The target is a protein of the C_GCAxxG_C_C family, or possibly a single domain of one. Its binding site combines helical surface with loops and presents charged side chains, leucines and exposed backbone groups.

Target sequence: MTRGEKAKEYFLQGYNCSQSVAMAFSDLIGMDEAQIARAVCGFGGGIGRMREVCGTISGATFVLSMLYGYNDPKDFANKKSIYCDVQSVANKFKEANGSIICRELLGLDKAAKTPPTPEKRTQQYYKKRPCADLCSDCAGFLEEYIAQKQNIAQQA

The starting design is a helical minibinder of 84 residues: GKKDRKKYKKYRKRMKKYLKEFNGLSDEDLEFIDEISDEEFEEYMKKQQKNFRRMLKRRGYPNFPEEDVSFEEFDEYMEKIKNQ

The two are predicted to dock like this:
């Protein structure tokens, strides 16, 4: 099962976009799925349902940070490196989907209201909303990037 | 003018219909469509043609025109595929 398929399955179980993408990589980052789900839950709905950055991108950013991130504020080389990692995945996603912003991906506008109330997860929600496919796209691009980065490191 | 107001009132109604049908958005999600200006709505419509083109291609519907079309042409196309 690909990481994209795994992320899509989590979304269809009711997890939000950030949880779905991040949980699909739980084995690689060495975190329990429940811990991941709690850590990233607030990024759903484009950060707390404000319809800003797509939750899939936030989840992918969490995974990249756990794999390649840094904890020393003076580590300028790794500051640049992690931003490059995030941009590589986010730009691939943007190329495929036209945006990394939740409201744009859903067909909303800045004028749309953003109440915190979550949508009901009905069959129509899953059938009509793009979010399951976006989870699959993002996790797939992330998987490809991780594999590419591992190949370069082994050749060095 | 009055002609333009009637035209945009119709277009707002039709656009909300397609967003509910194809994007799974609720009436509450779409209240903003009635609240923005005609000029803002026109810009919004252009963005949505691009989004629908991408989404419909992914879902396997016949190719939506590659260039921007009039809203009436867009509306005719969407009605055709809605009934399939």

Every structure here is modelled, and every effect on binding comes from computation, not experiment. Edits always refer to the binder, and each mutant is made from, and compared with, the best design so far.

## Mutant 1: helices 1 and 2

With K20Q and E28Q, predicted binding is essentially unchanged. Binder K20 only grazes target K128, and Q20 has no steady partner. Position 28 brushes target P115 with either side chain. Neither charge appears to contribute much, and the starting design stays.

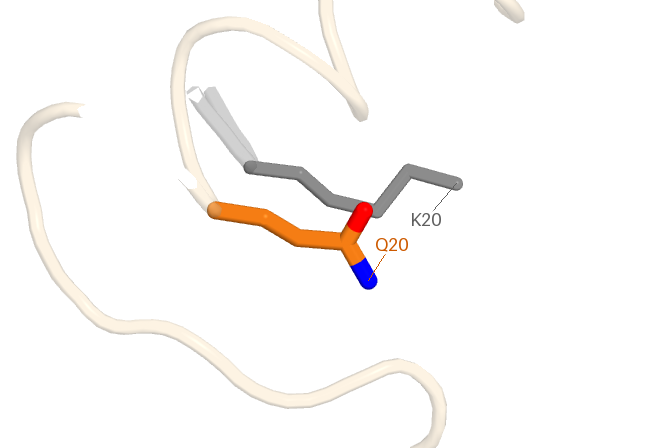
K20Q has no target residue near enough to draw; close-ups show old side chains in gray, new ones in orange and target residues in blue. Here and below, any dashes link polar atoms that lie close in one sampled model; only those that persist from model to model count as bonds in the text.

## Mutant 2: helices 2 and 3

D29E with N51R is predicted to strengthen binding. Binder D29 forms a salt bridge with target R129. Longer by one carbon, E29 also reaches target R49 and R51, although the like-charged target E119 remains close.

On helix 3, the binder's new R51 trades a hydrogen bond to the backbone of target E104 for packing against L106 and G107, while binder R54 loses its bond to the N97 backbone. The added salt bridges plausibly outweigh these losses. Both edits carry forward.

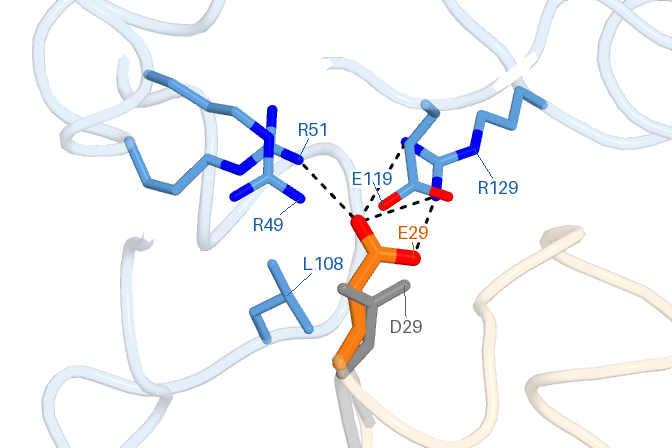
D29E is shown with target R49, R51, L108, E119 and R129.

## Mutant 3: helix 3

R51N and L56F are predicted to be tolerated, with no real gain. Binder N51 recovers its bond to the target E104 backbone and gives up the arginine's packing. Neither residue at 56 steadily touches the target. This hints that D29E mattered more in mutant 2, though L56F clouds the comparison. Neither edit is kept.

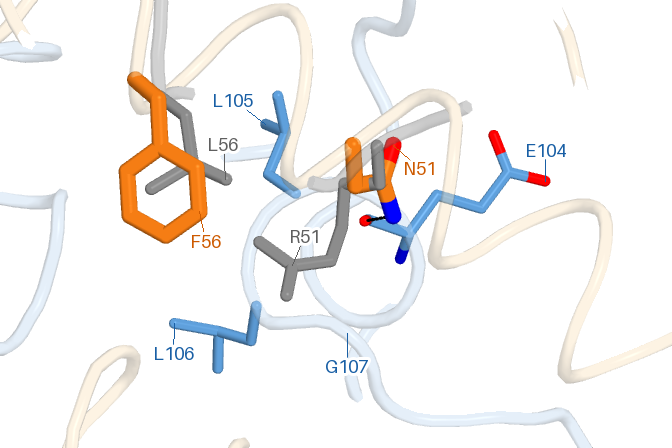
R51N and L56F appear beside target E104, L105, L106 and G107.

## Mutant 4: helices 1 and 2

The mutant carrying N23M and F32Y is predicted to bind worse. Binder M23 packs against target L106 and P130 but cannot make asparagine's side-chain hydrogen bond to the L106 backbone. Y32 gains a bond to the target D109 backbone but loses phenylalanine's contact with L108. Binder R51 also shifts from target L106 and G107 to E104. Any of these losses could be responsible, and the pair is dropped.

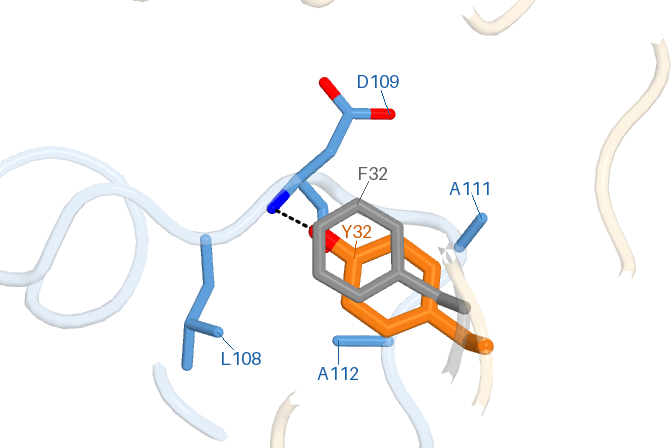
F32Y is drawn with target L108, D109, A111 and A112.

## Mutant 5: helix 3

R54A with R58G is expected to hurt binding severely. Binder R54 ordinarily rests against target N97, while R58 hydrogen-bonds to N97, packs against D133 and pairs with D137. The edits remove both long, positive side chains, and glycine may also loosen the helix. The mutant cannot be placed reliably on the target and is discarded.

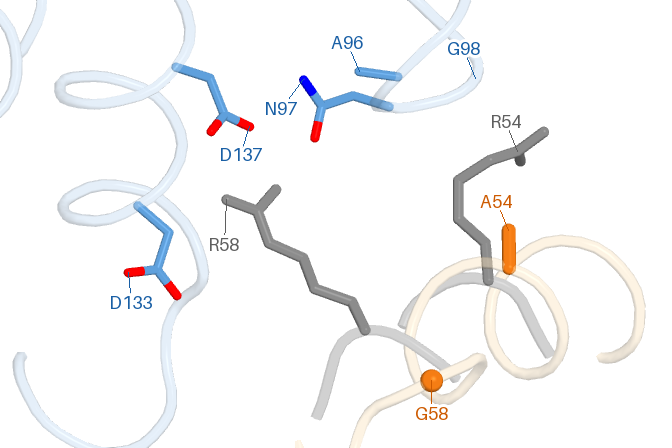
R54A and R58G are laid onto the earlier design's pose, near target N97, D133 and D137.

## Mutant 6: helix 1

E21W and N23E are predicted to weaken binding. Binder E21 has only a fleeting contact with target K128 at this stage, and W21 bonds to it through the backbone, which needs no indole ring. E23 loses the bond to the target L106 backbone, as a carboxylate cannot donate a hydrogen bond. Binder R51 leaves L106 and bonds to the E104 and L105 backbones, apparently without making up the difference. Both edits are dropped.

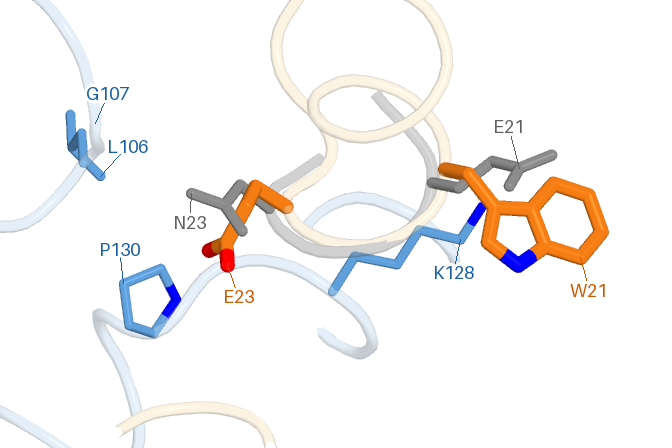
N23E and E21W are shown with target L106, G107, K128 and P130.

## Mutant 7: helices 2 and 3

Predicted binding is reduced by E29D with R54Y. The shorter binder D29 still pairs with target R49 and R129 but no longer with target R51. Y54 spreads across target A96, N97 and G98, and binder R51 moves from L106 and G107 toward N97 and E104. The result fits a need for reach at 29, though the tyrosine may share the blame. E29 and R54 stay.

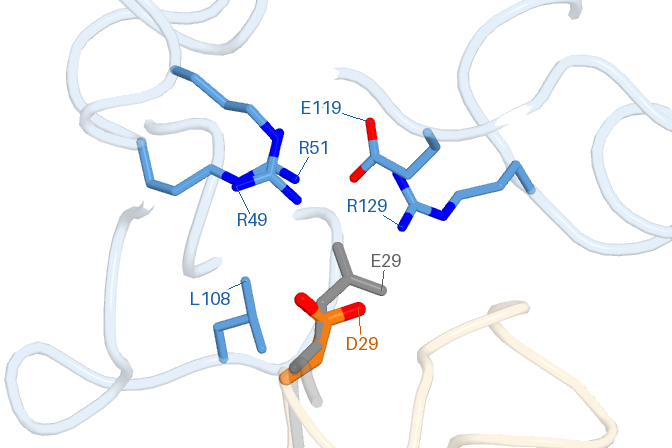
E29D is drawn among target R49, R51, L108, E119 and R129.

## Mutant 8: helix 1

E21V plus N23H is predicted to be highly damaging. Binder H23 preserves the bond to the target L106 backbone, and V21 bonds to target K128 through its own backbone. Binder R51 loses its packing against L106 and G107, but the contacts hardly explain so large a drop. Valine's poor fit to helices might contribute. Neither edit is retained.

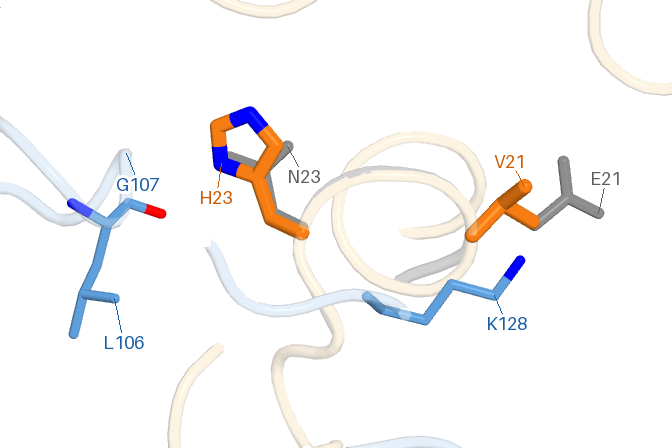
N23H and E21V appear with target L106, G107 and K128.

## Mutant 9: helices 1 and 3

With F22R and R59F, the binder is predicted to bind much worse. Binder R59 donates a hydrogen bond to the backbone of target K128, something phenylalanine's ring cannot do. F22 only skims K128, and an arginine there could bring repulsion or disturb the binder's own packing. No dependable model of the complex emerges to test these ideas, and the mutant is set aside.

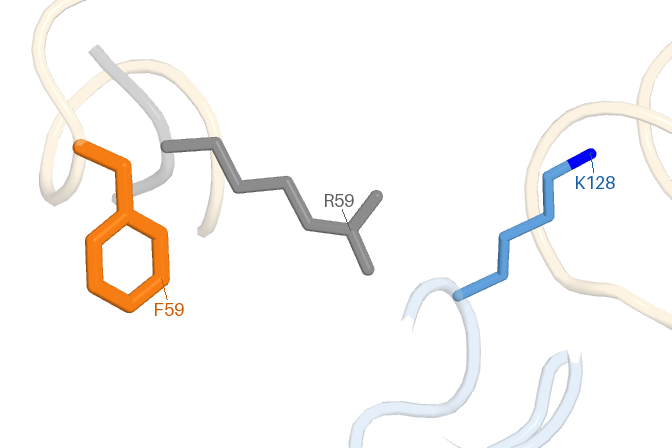
R59F is laid onto the earlier design's pose beside target K128.

## Mutant 10: helix 1 and the following loop

Y11Q and G24D together are expected to help binding. Position 11 has no steady target contact before or after. Binder D24 keeps glycine's backbone bond to target R129 and adds packing against Q124 and K128, in a positive neighbourhood that should suit an acid. Binder N23 and L25 both lose contact with target L106. The new loop contacts are the likelier source of the gain, though the edits are not tested separately. Both carry forward.

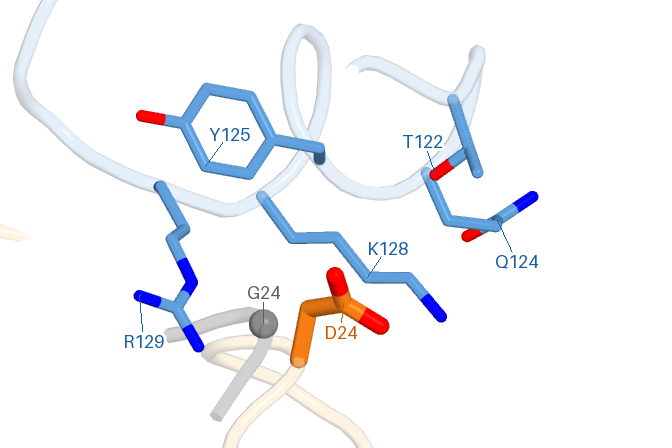
G24D is shown with target T122, Q124, Y125, K128 and R129.

## Mutant 11: helices 1 and 3

L19I with R54K is predicted to weaken binding sharply. Binder I19 loses leucine's faint contact with target G107. K54 merely brushes target residues 95 to 98, where arginine packs against N97, and binder N23 gains a backbone bond to target R129. Lysine may be a poor substitute for arginine's flat tip, or the branched isoleucine may disturb helix 1. The edits are dropped.

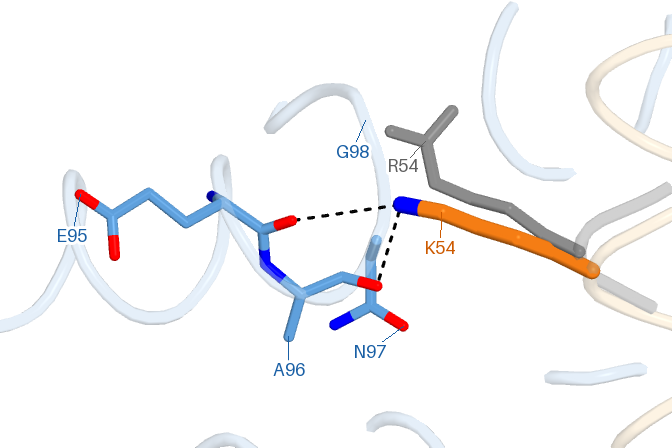
R54K is drawn beside target E95, A96, N97 and G98.

## Mutant 12: helices 1 and 3

Predicted binding is greatly reduced by N23M and Q48A. Binder N23 now only grazes target K128 and R129, whereas M23 packs against L106 and P130. A48 is too short to keep glutamine's contact with target G107. Binder R51 also leaves L106 and G107 for N97 and L105, and R54 picks up G98. Uncovering G107 may cost more than these new contacts return. Neither edit is kept.

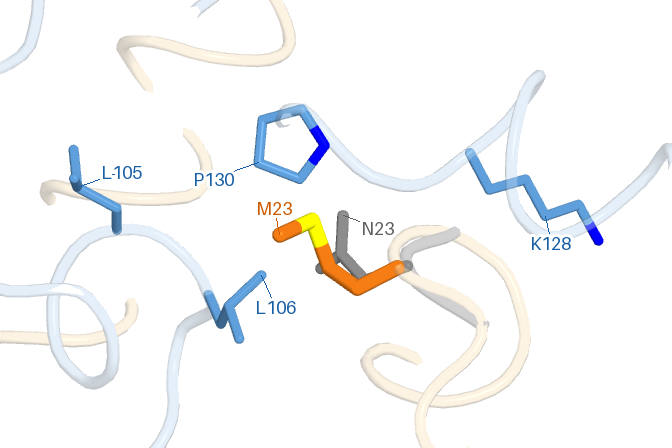
N23M appears with target L105, L106, K128 and P130.

## Mutant 13: helix 1 and the loop after helix 3

R14K and N63G are predicted to be advantageous. Neither position steadily touches the target, before or after, so contacts do not explain the gain. An effect on the binder's own shape is possible, since glycine allows loop conformations that other residues resist. This becomes the best design so far.

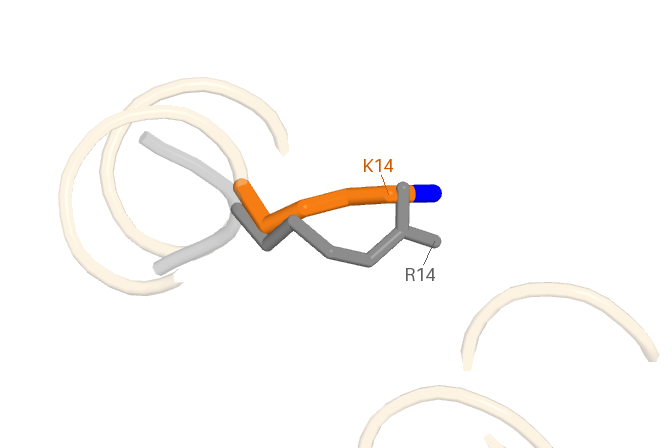
R14K is shown with no target residue close enough to draw.

## Mutant 14: helix 3

Y44H with R58L is predicted to be very damaging. Binder Y44 bonds to the backbone of target G107 and lies against D109, and the shorter histidine may not span that gap. Leucine cannot replace the salt bridges from binder R58 to target D133 and D137. The modelled complex is too uncertain to read new contacts from, and the pair is discarded.

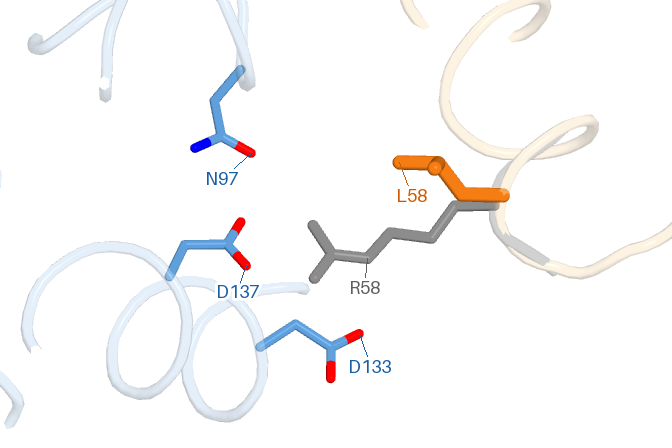
R58L is laid onto the earlier design's pose near target N97, D133 and D137.

## Mutant 15: helix 1 and the following loop

N23M and D24G are expected to hurt binding badly. In the best design so far, binder D24 packs against target Q124, Y125 and K128 and hydrogen-bonds to the Y125 backbone. G24 retains only the backbone bond to R129. M23 again reaches target L106 and P130, and binder R58 gains a bond to N97. The loss fits a role for D24, but every mutant containing M23 has also fared worse. Both edits are dropped.

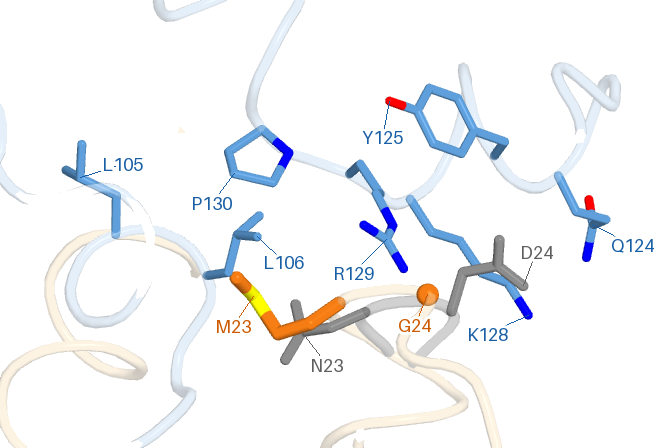
D24G and N23M are drawn with target L106, Q124, Y125, K128, R129 and P130.

## Mutant 16: helices 1 and 3

The N23Q and R58P mutant is predicted to bind far worse. Like asparagine, binder Q23 makes only glancing contacts. P58 loses the salt bridges to target D133 and D137, and proline, lacking a backbone NH, tends to break helices. Position 58 is the more probable cause, and neither edit stays.

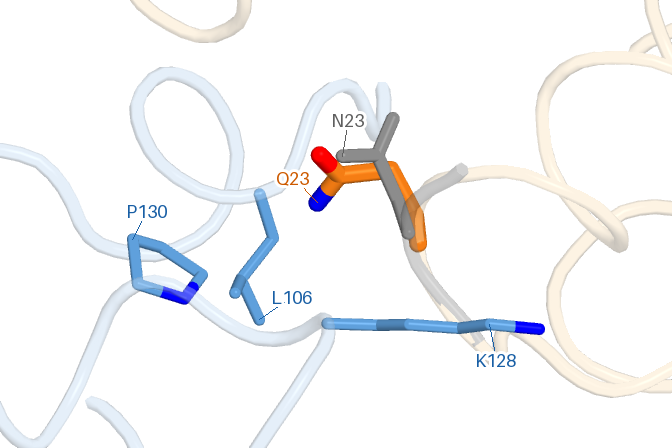
N23Q is shown beside target L106, K128 and P130.

## Mutant 17: the loop after helix 1, and helix 3

D24N with R54K is predicted to weaken binding greatly. Binder N24 keeps its contacts with target K128 and R129 but loses Q124 and Y125. K54 packs against target N97 and bonds to the A96 backbone, while binder N23 adds a backbone bond to R129. Since lysine does make contact here, lost packing at 54 cannot explain this drop, and the neutralized D24 is a plausible contributor. The pair is dropped.

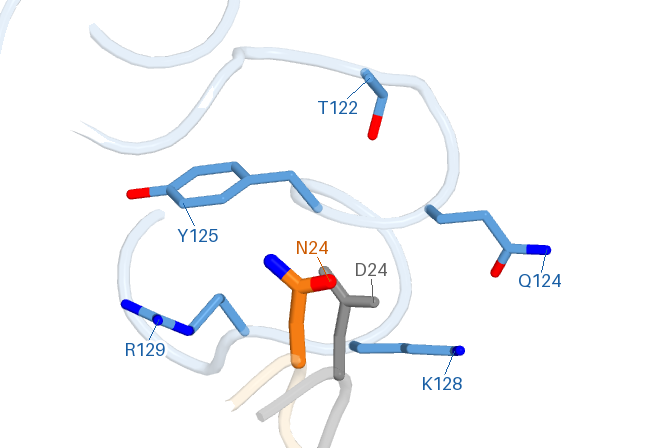
D24N appears with target T122, Q124, Y125, K128 and R129.

## Mutant 18: the loop after helix 1, and helix 2

With D24N and E31I, predicted binding is strongly reduced. Binder N24 packs against target Y125 and K128 but again lacks the Q124 contact and the Y125 backbone bond. I31 gives up glutamate's salt bridge to target K113, and binder N23 once more bonds to R129. Removing acids that face positive target residues probably explains the loss. Neither edit is kept.

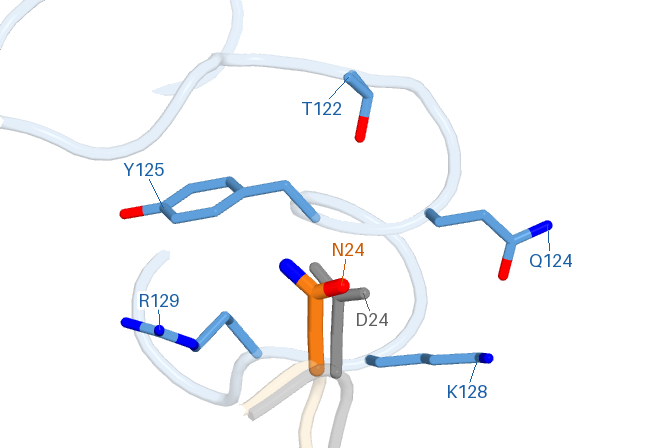
D24N is drawn among target T122, Q124, Y125, K128 and R129.

## What this target wants from a binder

The best design overall is mutant 13, which carries Y11Q, R14K, G24D, D29E, N51R and N63G. It is predicted to bind much better than the starting design, with a confidently modelled interface.

Final sequence: GKKDRKKYKKQRKKMKKYLKEFNDLSDEELEFIDEISDEEFEEYMKKQQKRFRRMLKRRGYPGFPEEDVSFEEFDEYMEKIKNQ

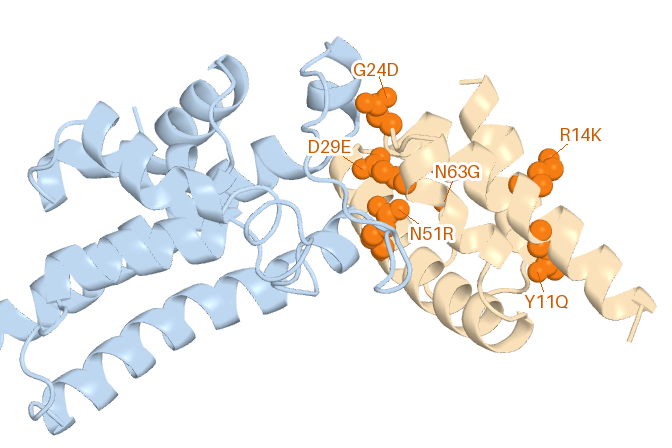
The final complex shows the target in pale blue, the binder in pale orange and side chains that differ from the start as orange spheres.

The predictions favor acids facing the target's positive regions: binder D24 against target Q124, Y125 and K128, the longer E29 reaching target R49, R51 and R129, and E31 paired with target K113. On helix 3 they favor arginines, with binder R58 at target D133 and D137, R54 against N97, and R59 bonded to the K128 backbone.

The target loop from L106 to A112 appears to want close packing. Binder L25 and F32 offer nonpolar surface to target L108, while binder Y44 and Q48 cover G107. Binder position 51 seems to accept either arginine or asparagine.

Because edits come in pairs, each preference is an inference. Still, the predictions argue against neutralizing those acids, replacing R54, R58 or R59, shortening Y44 or Q48, and putting glycine or proline at 58. No mutant that replaces N23 is favored, even when the new side chain adds packing.